# Designing a minibinder for carbon monoxide dehydrogenase subunit G

The surface this binder covered was a largely hydrophobic one, lying between the β-strands and helices of carbon monoxide dehydrogenase subunit G from Hyphomicrobiales. The 74-residue starting design paired its own strand with one of the target's, set its first helix alongside, and laid an aromatic-rich second helix against the nonpolar side chains.

Target sequence: MDLTGEERIAAPREAVWRALNDIETLKAAIPGCEALEWRNATQLEAALAMRFGPIKVRFHGELELSNLNPPVSYTISGAGKGSIAGFVHGSTDVVLTESGNETVLTYIVRGDAGGGIAQIGTRLLSSSARKLADRFFANIGEAASGGGKPAAS

Starting binder: GKTLEIDFNFPAKFESGEELFEKMQSAMDKILDEIEEFFKDDDDDDDEYLENVYEFFESYFFLLFFIIFLLSFH

A model of the two together, with the target as the first chain:
């Protein structure tokens, strides 16, 4: 059983696509992100700190992403009708559809591909997980439409 | 005040998105167990606070997994 989700982002599709593929923009959009850098073509270095009251949790290290290589990537040249940009990786597809000056991001999480990915989709649809996702995509929209950067960190 | 700091290393290698998810879920479970133990001695009546802590960290972990998936496009 496939799970689908949808986010509306107040920015043109090309700008949203660029933001989602720009690691500096992603670093700025992720709450608690202290480092996010490609070590090389397949290794991602990340450091993130999460805080809730007296609790601080830090994740750090390098991830080898070569085994997650996407089987397909999409690049779509828009012409008249709404344009689509997206990519497919494993059990989850992300598609960006142009709707006027906005972008509709649709994701499809395929069920039964290990079970765990379907659980991600379900939790992203919960109201609490939705608030964090909404904040992330709002930050992406600001970066994509505001001429580059939110105020610094 | 009393504080809790937890350091965790990302899994360096995995064979699939499903394995990555399982390793991150296991890490999350360990972190949540440490948080629960941290509050065990002091806060028997703060079940709502502990639920909010669980929701926050669970949501954050799933967002991180989603972002790692996005970056795997590179």
């Amino acid at each position: 059983m496939d799970l689908t989700g949808e986010e509306r982002i107040a920015a043109p599709r090309e700008a949203v696509w660029r933001a989602l593929n720009d690691i500096e923009t992603l670093k700025a959009a992720i709450p608690g992100c202290e480092a996010l850098e490609w070590r090389n073509a397949t290794q991602l270095e990340a450091a993130l700190a999460m805080r809730f009251g007296p609790i601080k949790v830090r994740f750090h290290g390098e991830l080898e992403l070569s085994n997650l290589n996407p089987p397909v990537s999409y690049t779509i040249s828009g012409a008249g009708k709404g344009s689509i940009a997206g990519f497919v990786h494993g059990s989850t597809d992300v598609v960006l559809t142009e709707s006027g000056n906005e972008t509709v991001l649709t994701y499809i999480v395929r069920g039964d591909a290990g079970g765990g990915i379907a659980q991600i989709g379900t939790r992203l649809l919960s109201s609490s997980a939705r608030k964090l996702a909404d904040r992330f995509f709002a930050n992406i929209g600001e970066a994509a439409s505001g001429g580059g950067k939110p105020a610094a960190s | 005040g009393k504080t809790l700091e937890i350091d965790f290393n990302f899994p360096a290698k995995f064979e699939s998105g499903e394995e990555l998810f399982e390793k991150m879920q296991s890490a999350m479970d360990k972190i949540l167990d440490e948080i629960e133990e941290f509050f065990k001695d002091d806060d028997d009546d703060d079940d709502e606070y502990l639920e909010n802590v669980y929701e926050f960290f669970e949501s954050y972990f799933f967002l991180l997994f989603f972002i790692i998936f996005l970056l795997s496009f590179h």

All structures and outcomes here were computed, with the predicted interface as the basis for comparison, and none was measured. At each step, a script edited the running best, which initially was the starting design.

## The helices at the rim and over the strand

The first edit was Glu55Ala, in the binder's second helix, where the glutamate had touched and hydrogen-bonded to target Ser128. The variant ranked worse and could not be placed reliably on the target. Alanine's side chain cannot form that bond, which may have helped position the helix.

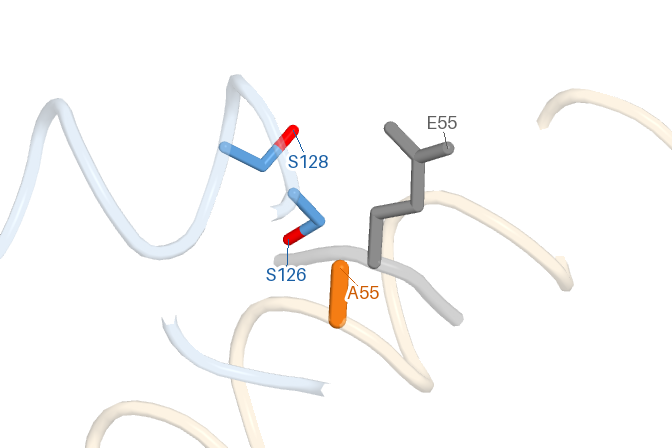
Glu55Ala near target Ser126 and Ser128, with the old side chain gray, the new one orange and target residues blue. The close-ups each come from a single predicted structure, whose polar contacts are dashed; some don't hold up in repeat predictions, and the text doesn't count them.

Next came Ile31Leu in the first helix, where the isoleucine had rested on target Val57 and Phe59. The result was a poorer predicted binder with an uncertain placement. Leucine is the same size but branches differently, so shape probably mattered here.

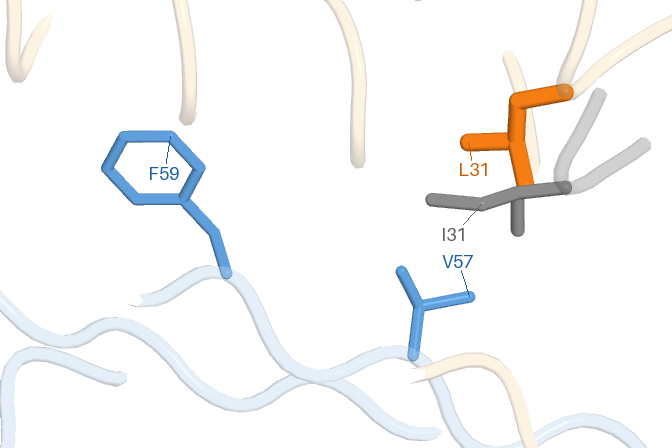
Ile31Leu beside target Val57 and Phe59.

Ile31Met put a flexible, unbranched side chain in place of the same isoleucine. It too ranked worse, without a dependable pose. Both replacements were hydrophobic, suggesting that the site preferred isoleucine's branch close to the backbone.

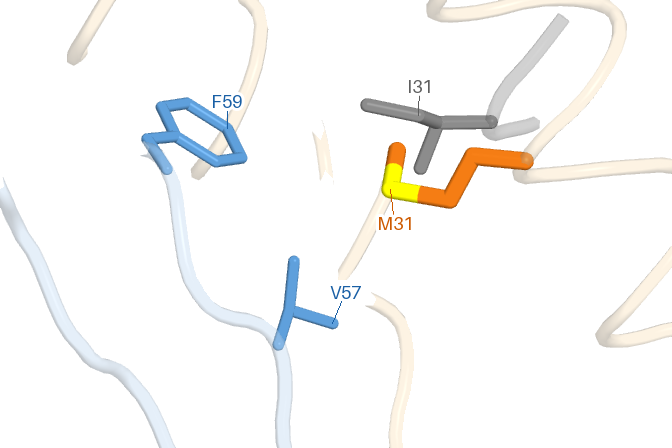
Ile31Met with target Val57 and Phe59.

## The strand pairing and the middle of the second helix

The following step combined Pro11Lys, Tyr60His and Phe62Leu. The binder's Pro11 had only grazed target Glu62 and Leu63. Its Tyr60 had hydrogen-bonded to the backbone of target Pro31 and touched Pro31, Leu48, Met50 and Leu132, while its Phe62 lay on target Leu124. The modelled interface improved, and this became the running best.

The pose shifted. Lys11 formed a salt bridge with target Glu62, His60 kept the bond to Pro31, and Leu62 reached target Ile120 and Arg123 as well as Leu124. Binder residues 10 and 12 also gained backbone hydrogen bonds to target Glu62. Removing proline, a poor strand former, may have extended the pairing, but no edit was tested alone.

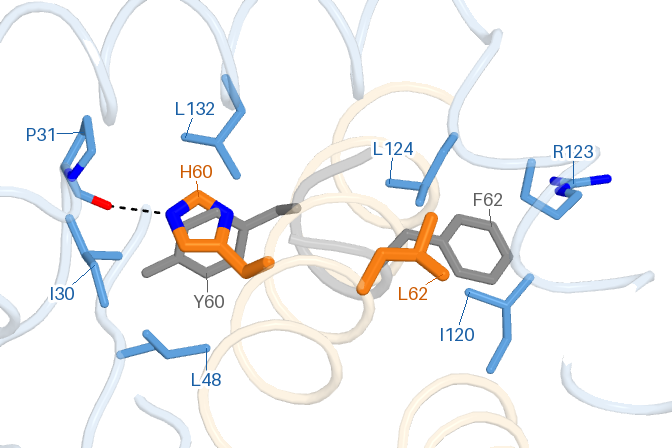
Tyr60His and Phe62Leu among target Ile30, Pro31, Leu48, Ile120, Arg123, Leu124 and Leu132.

Phe10Gln and Leu62Arg were then tried together. The binder's Phe10 had touched target Phe59, Gly61 and Leu63, and its Leu62 had met Ile120, Arg123 and Leu124. The pair ranked far worse and gave no trustworthy complex. Both edits put polar groups in greasy surroundings, and the arginine may also have been repelled by target Arg123.

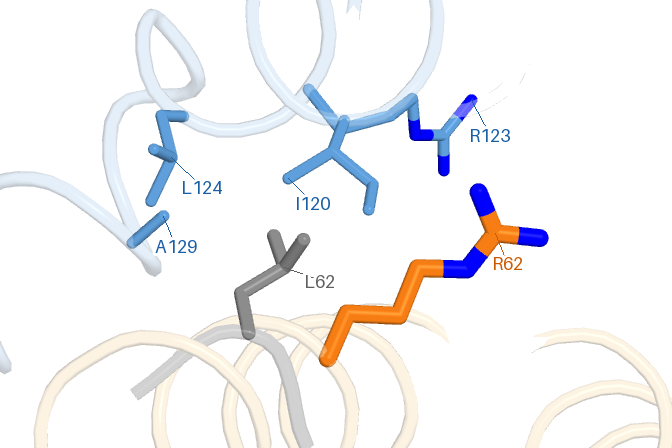
Leu62Arg overlaid on the earlier pose, near target Ile120, Arg123, Leu124 and Ala129.

Ile6Glu, Glu58Gln and Phe73Leu spanned the binder. Ile6 had sat on target Val57 within the strand pairing, Glu58 had made a salt bridge with target Arg123, and Phe73 had touched target Trp38, Ala41 and Leu65. Together they were predicted to be severely damaging, leaving the placement unresolved. A charge beside Val57 or the loss of the salt bridge could have been responsible.

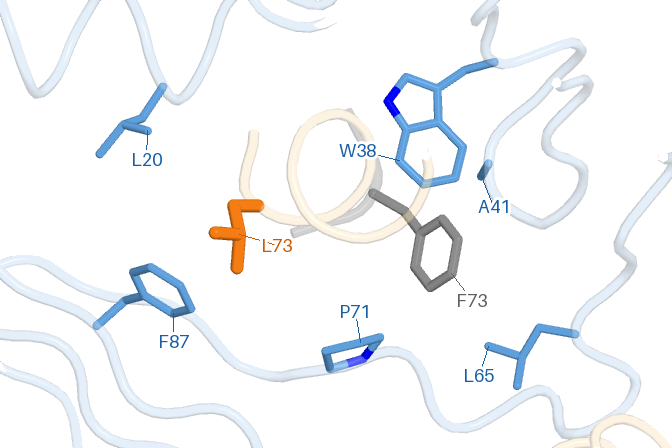
Phe73Leu overlaid on the earlier pose, with target Leu20, Trp38, Ala41, Leu65 and Phe87.

## Hydrophobic positions along the helices

Phe66Ile replaced a second-helix ring that had lain against target Tyr107 and Phe137. The modelled interface deteriorated. The isoleucine touched target Leu124 instead, probably because it was too short to reach the aromatic partners.

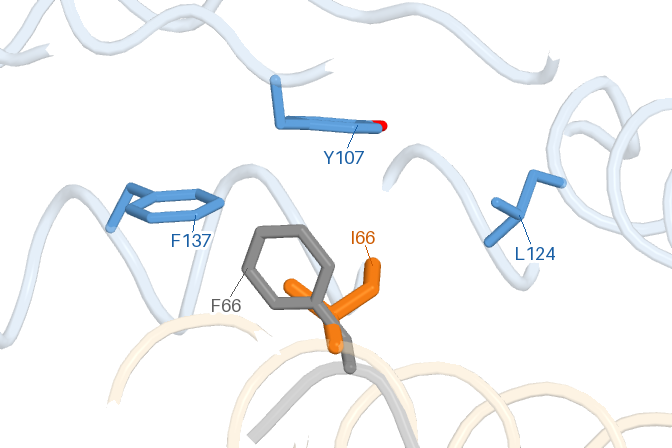
Phe66Ile with target Tyr107, Leu124 and Phe137.

In the first helix, Met24Arg changed a residue that had only brushed target Leu63. This design ranked far worse, and its position on the target was uncertain. So faint a contact does not explain the loss, though a charge might have disturbed the binder's own packing.

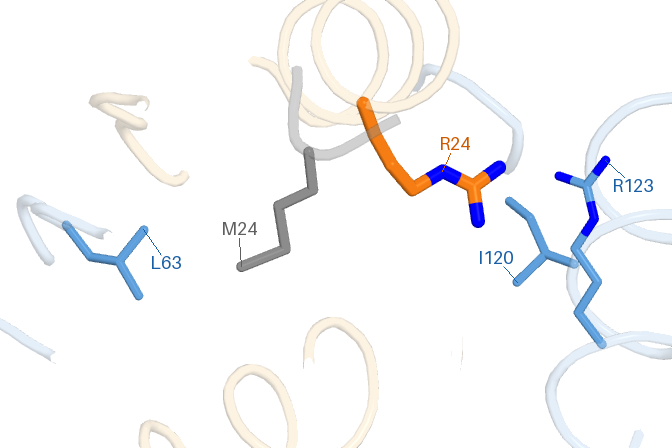
Met24Arg near target Leu63, Ile120 and Arg123.

Glu55Arg, Phe65Tyr and Ile68Val all fell in the second helix, where the old residues had touched target Ser128, Ile120 and Leu44, respectively. The outcome was a much poorer predicted binder with no reliable docking. The charge reversal, the added hydroxyl and the shortened side chain could each have contributed.

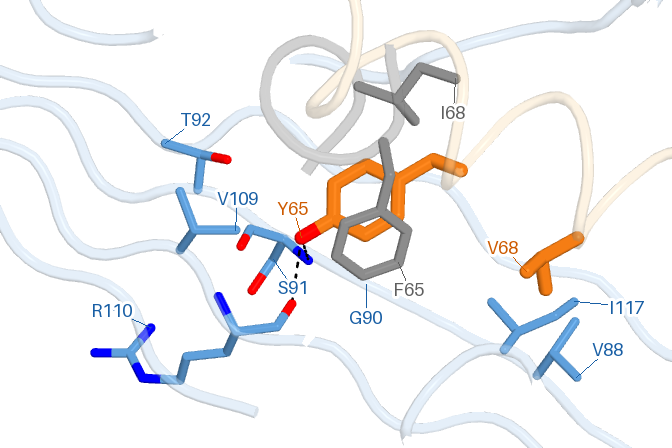
Phe65Tyr and Ile68Val, with target residues including Val88, Thr92, Val109 and Ile117.

## The binder's strand

Ile6Gly, Phe8Gln and Phe10His altered one face of the strand. Ile6 had covered target Val57, both phenylalanines had met target Phe59, and all had made backbone hydrogen bonds. The design ranked far worse, with no convincing pose. Backbone pairing probably needed nonpolar side chains to support it, and glycine also tends to loosen a strand.

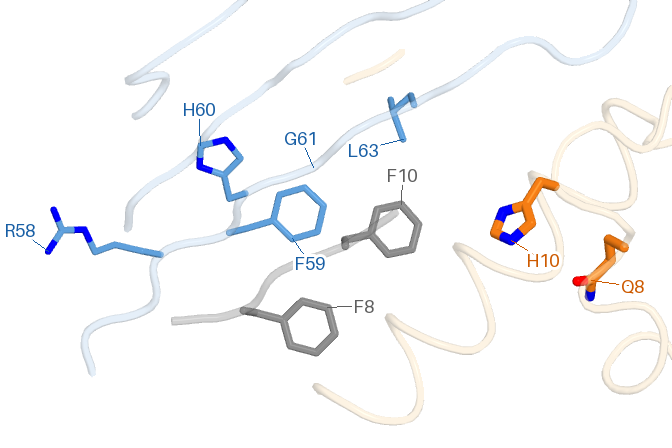
Phe8Gln and Phe10His overlaid on the earlier pose, along target Arg58, Phe59, His60, Gly61 and Leu63.

Ala12His enlarged a residue whose backbone had bonded to target Glu62 and Glu64. The edit was predicted to be highly damaging, and the binder could not be positioned with confidence. The ring may have been an awkward fit beside the paired strands.

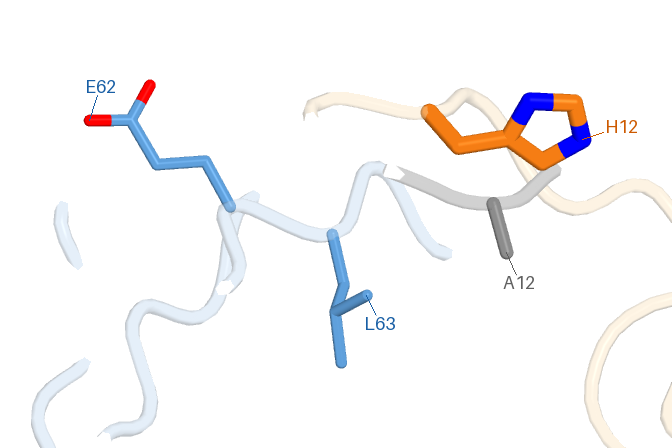
Ala12His beside target Glu62 and Leu63.

## The tail, the strand and the second helix

Phe73His changed the tail residue that had rested on target Trp38, Ala41 and Leu65. It ranked better and was carried into the running best. The histidine made no persistent contact with the target. Elsewhere, binder Phe38 gained contacts with target Pro54 and Ile55, and Leu64 with target Leu63, while others were lost, including that of Glu55 with target Ser128. Releasing the tail may have let the binder settle differently, but the contacts offer no clear explanation.

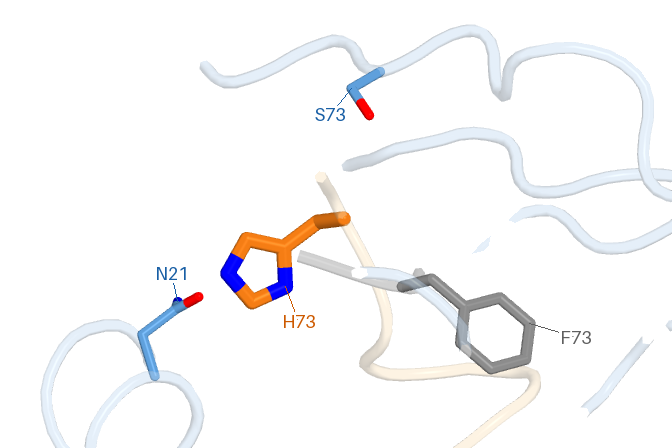
Phe73His near target Asn21 and Ser73, with the old binder overlaid on the new pose.

Ala12His returned alongside Asn52Tyr and Phe61Met. The binder's Ala12 had still paired with target Glu62 and Glu64, its Asn52 had touched target Phe52, and its Phe61 had lain on target Phe59. The modelled interface deteriorated sharply. In a shifted pose, His12 kept the backbone bonds and touched target Leu63, Tyr52 stayed on Phe52, and Met61 found no lasting partner. Having already hurt alone, His12 was a suspect, as was the lost aromatic contact.

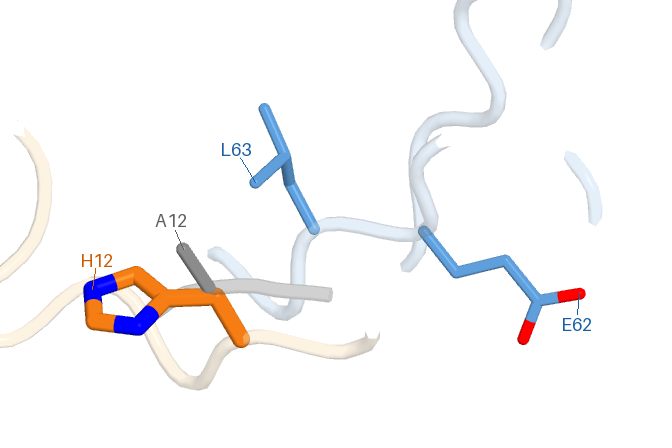
Ala12His with target Glu62 and Leu63.

## The patch around target Met50

Phe56Met removed a ring that had spread over target Leu48, Ala49 and Met50. The variant was a poorer predicted binder. The pose moved, the methionine touched target Phe52 instead, and binder Val53 and Phe57 lost their contacts with Met50 and Leu48, respectively. The broad ring had probably helped seat this stretch of helix.

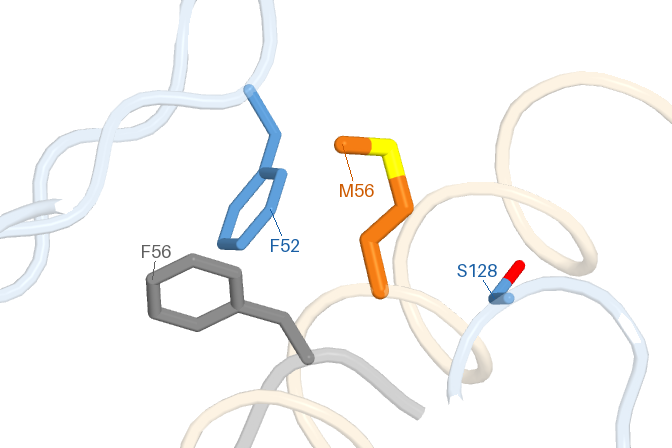
Phe56Met near target Phe52 and Ser128, with the old binder overlaid on the new pose.

## The end of the second helix

Ile67Pro arrived with Ser72Asp. The binder's Ile67 had touched target Trp38 and Phe136, while Ser72 had met Trp38 and bonded to the backbone of target Ala41. This pair ranked far worse and yielded no credible placement. Proline likely disrupted the helix, although the aspartate's share is unknown.

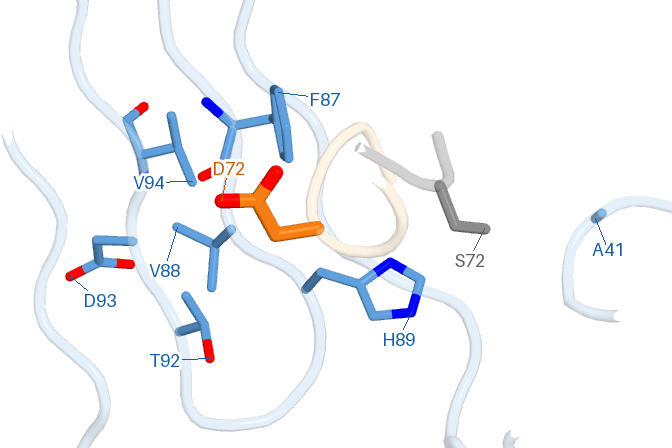
Ser72Asp overlaid on the earlier pose, near target Ala41, Phe87, His89 and Thr92.

## Both faces of the target's hairpin region

Phe38Val and Val53Phe exchanged a large and a small side chain between the binder's helices. Phe38 had touched target Pro54 and Ile55, and Val53 had touched target Met50. The swap was predicted to be very damaging, and the pose became uncertain. It may have opened a gap at one site while crowding the other.

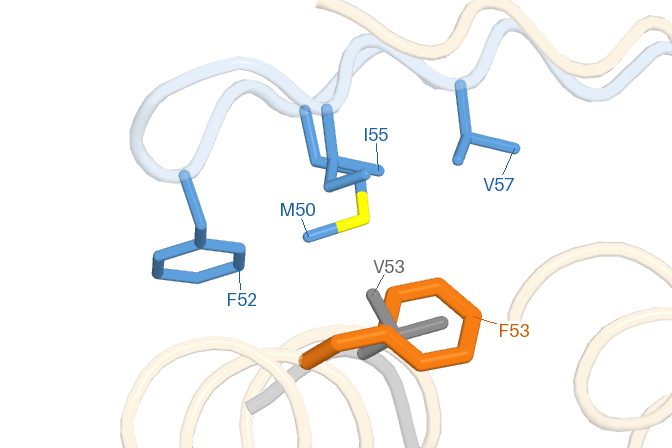
Val53Phe overlaid on the earlier pose, among target Met50, Phe52, Ile55 and Val57.

Phe57Tyr added a hydroxyl to a ring nestled among target Leu48, Met50, Val57 and Phe59. That small addition ranked far worse. The binder shifted, and the tyrosine held no consistent target contact. The oily pocket probably offered the hydroxyl neither room nor a bonding partner.

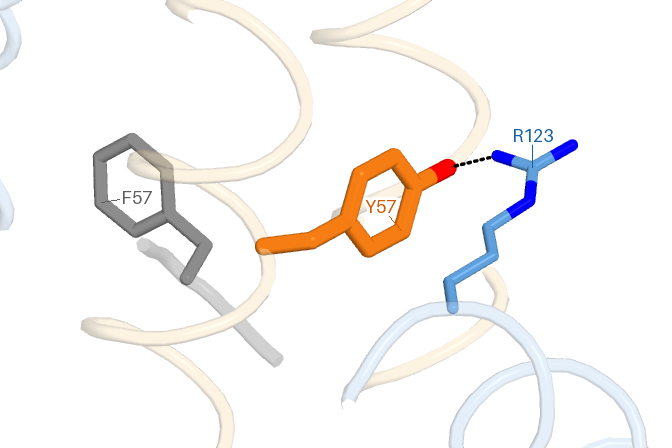
Phe57Tyr and target Arg123, with the old binder overlaid on the new pose.

Phe10Met was paired with Asn52Glu. The binder's Phe10 had touched target Phe59 and Leu63, and its Asn52 had leaned on target Phe52. The combination was predicted to be advantageous and became the running best.

Met10 kept Phe59 and the backbone bonds to target His60 and Glu62, while Glu52 stayed on Phe52. Binder Tyr54 gained a hydrogen bond to target Arg123 and Phe21 regained target Ile120, though Glu18 came near the like-charged target Asp112. Methionine preserved the nonpolar character that glutamine and histidine had lacked, but neither edit can be credited separately.

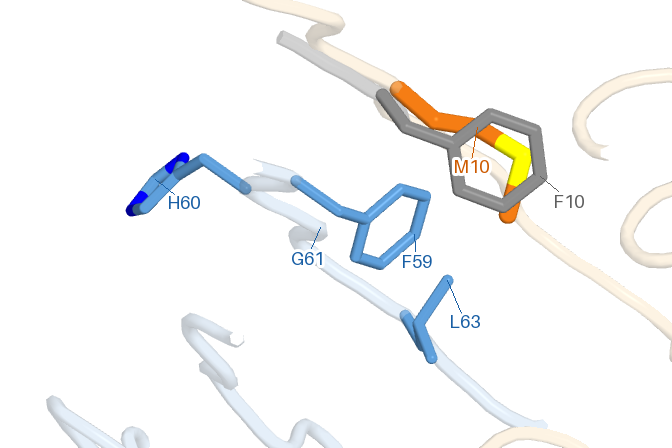
Phe10Met beside target Phe59, His60, Gly61 and Leu63.

## What the target wants

The best design overall carried Phe10Met, Pro11Lys, Asn52Glu, Tyr60His, Phe62Leu and Phe73His. It ranked far better than the start, and its interface was predicted with confidence.

Final binder: GKTLEIDFNMKAKFESGEELFEKMQSAMDKILDEIEEFFKDDDDDDDEYLEEVYEFFESHFLLLFFIIFLLSHH

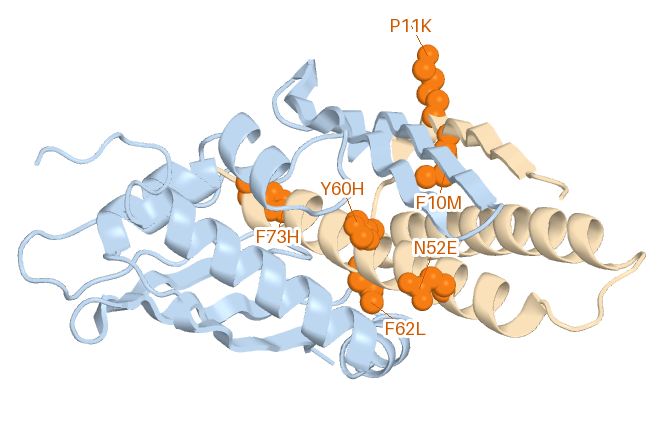
The final complex, with the target pale blue, the binder pale orange and side chains that differ from the start as orange spheres.

The predictions favored a continuous strand, binder residues 4 to 14, paired along target Pro54 to Ser66. Its best form had nonpolar side chains at 6, 8 and 10, lysine at 11 facing target Glu62, and a small alanine at 12.

In the binder's helices, they favored isoleucine at 31 over target Val57, phenylalanines at 56 and 57 on the patch around target Leu48 and Met50, and another at 66 reaching target Tyr107. The best design also kept Glu55 beside target Ser128, Glu58 paired with target Arg123, His60 bonded to target Pro31 and Leu62 against target Leu124. At tail position 73, histidine was preferred to phenylalanine.

The predictions argued against a hydroxyl at binder position 57, arginine at 24, histidine at 12, and even similar hydrophobic replacements at 31, 56 and 66. With less certainty, because the edits came in groups, they also disfavored polar residues on the strand's packed face, positive charge beside target Arg123 and proline within the second helix.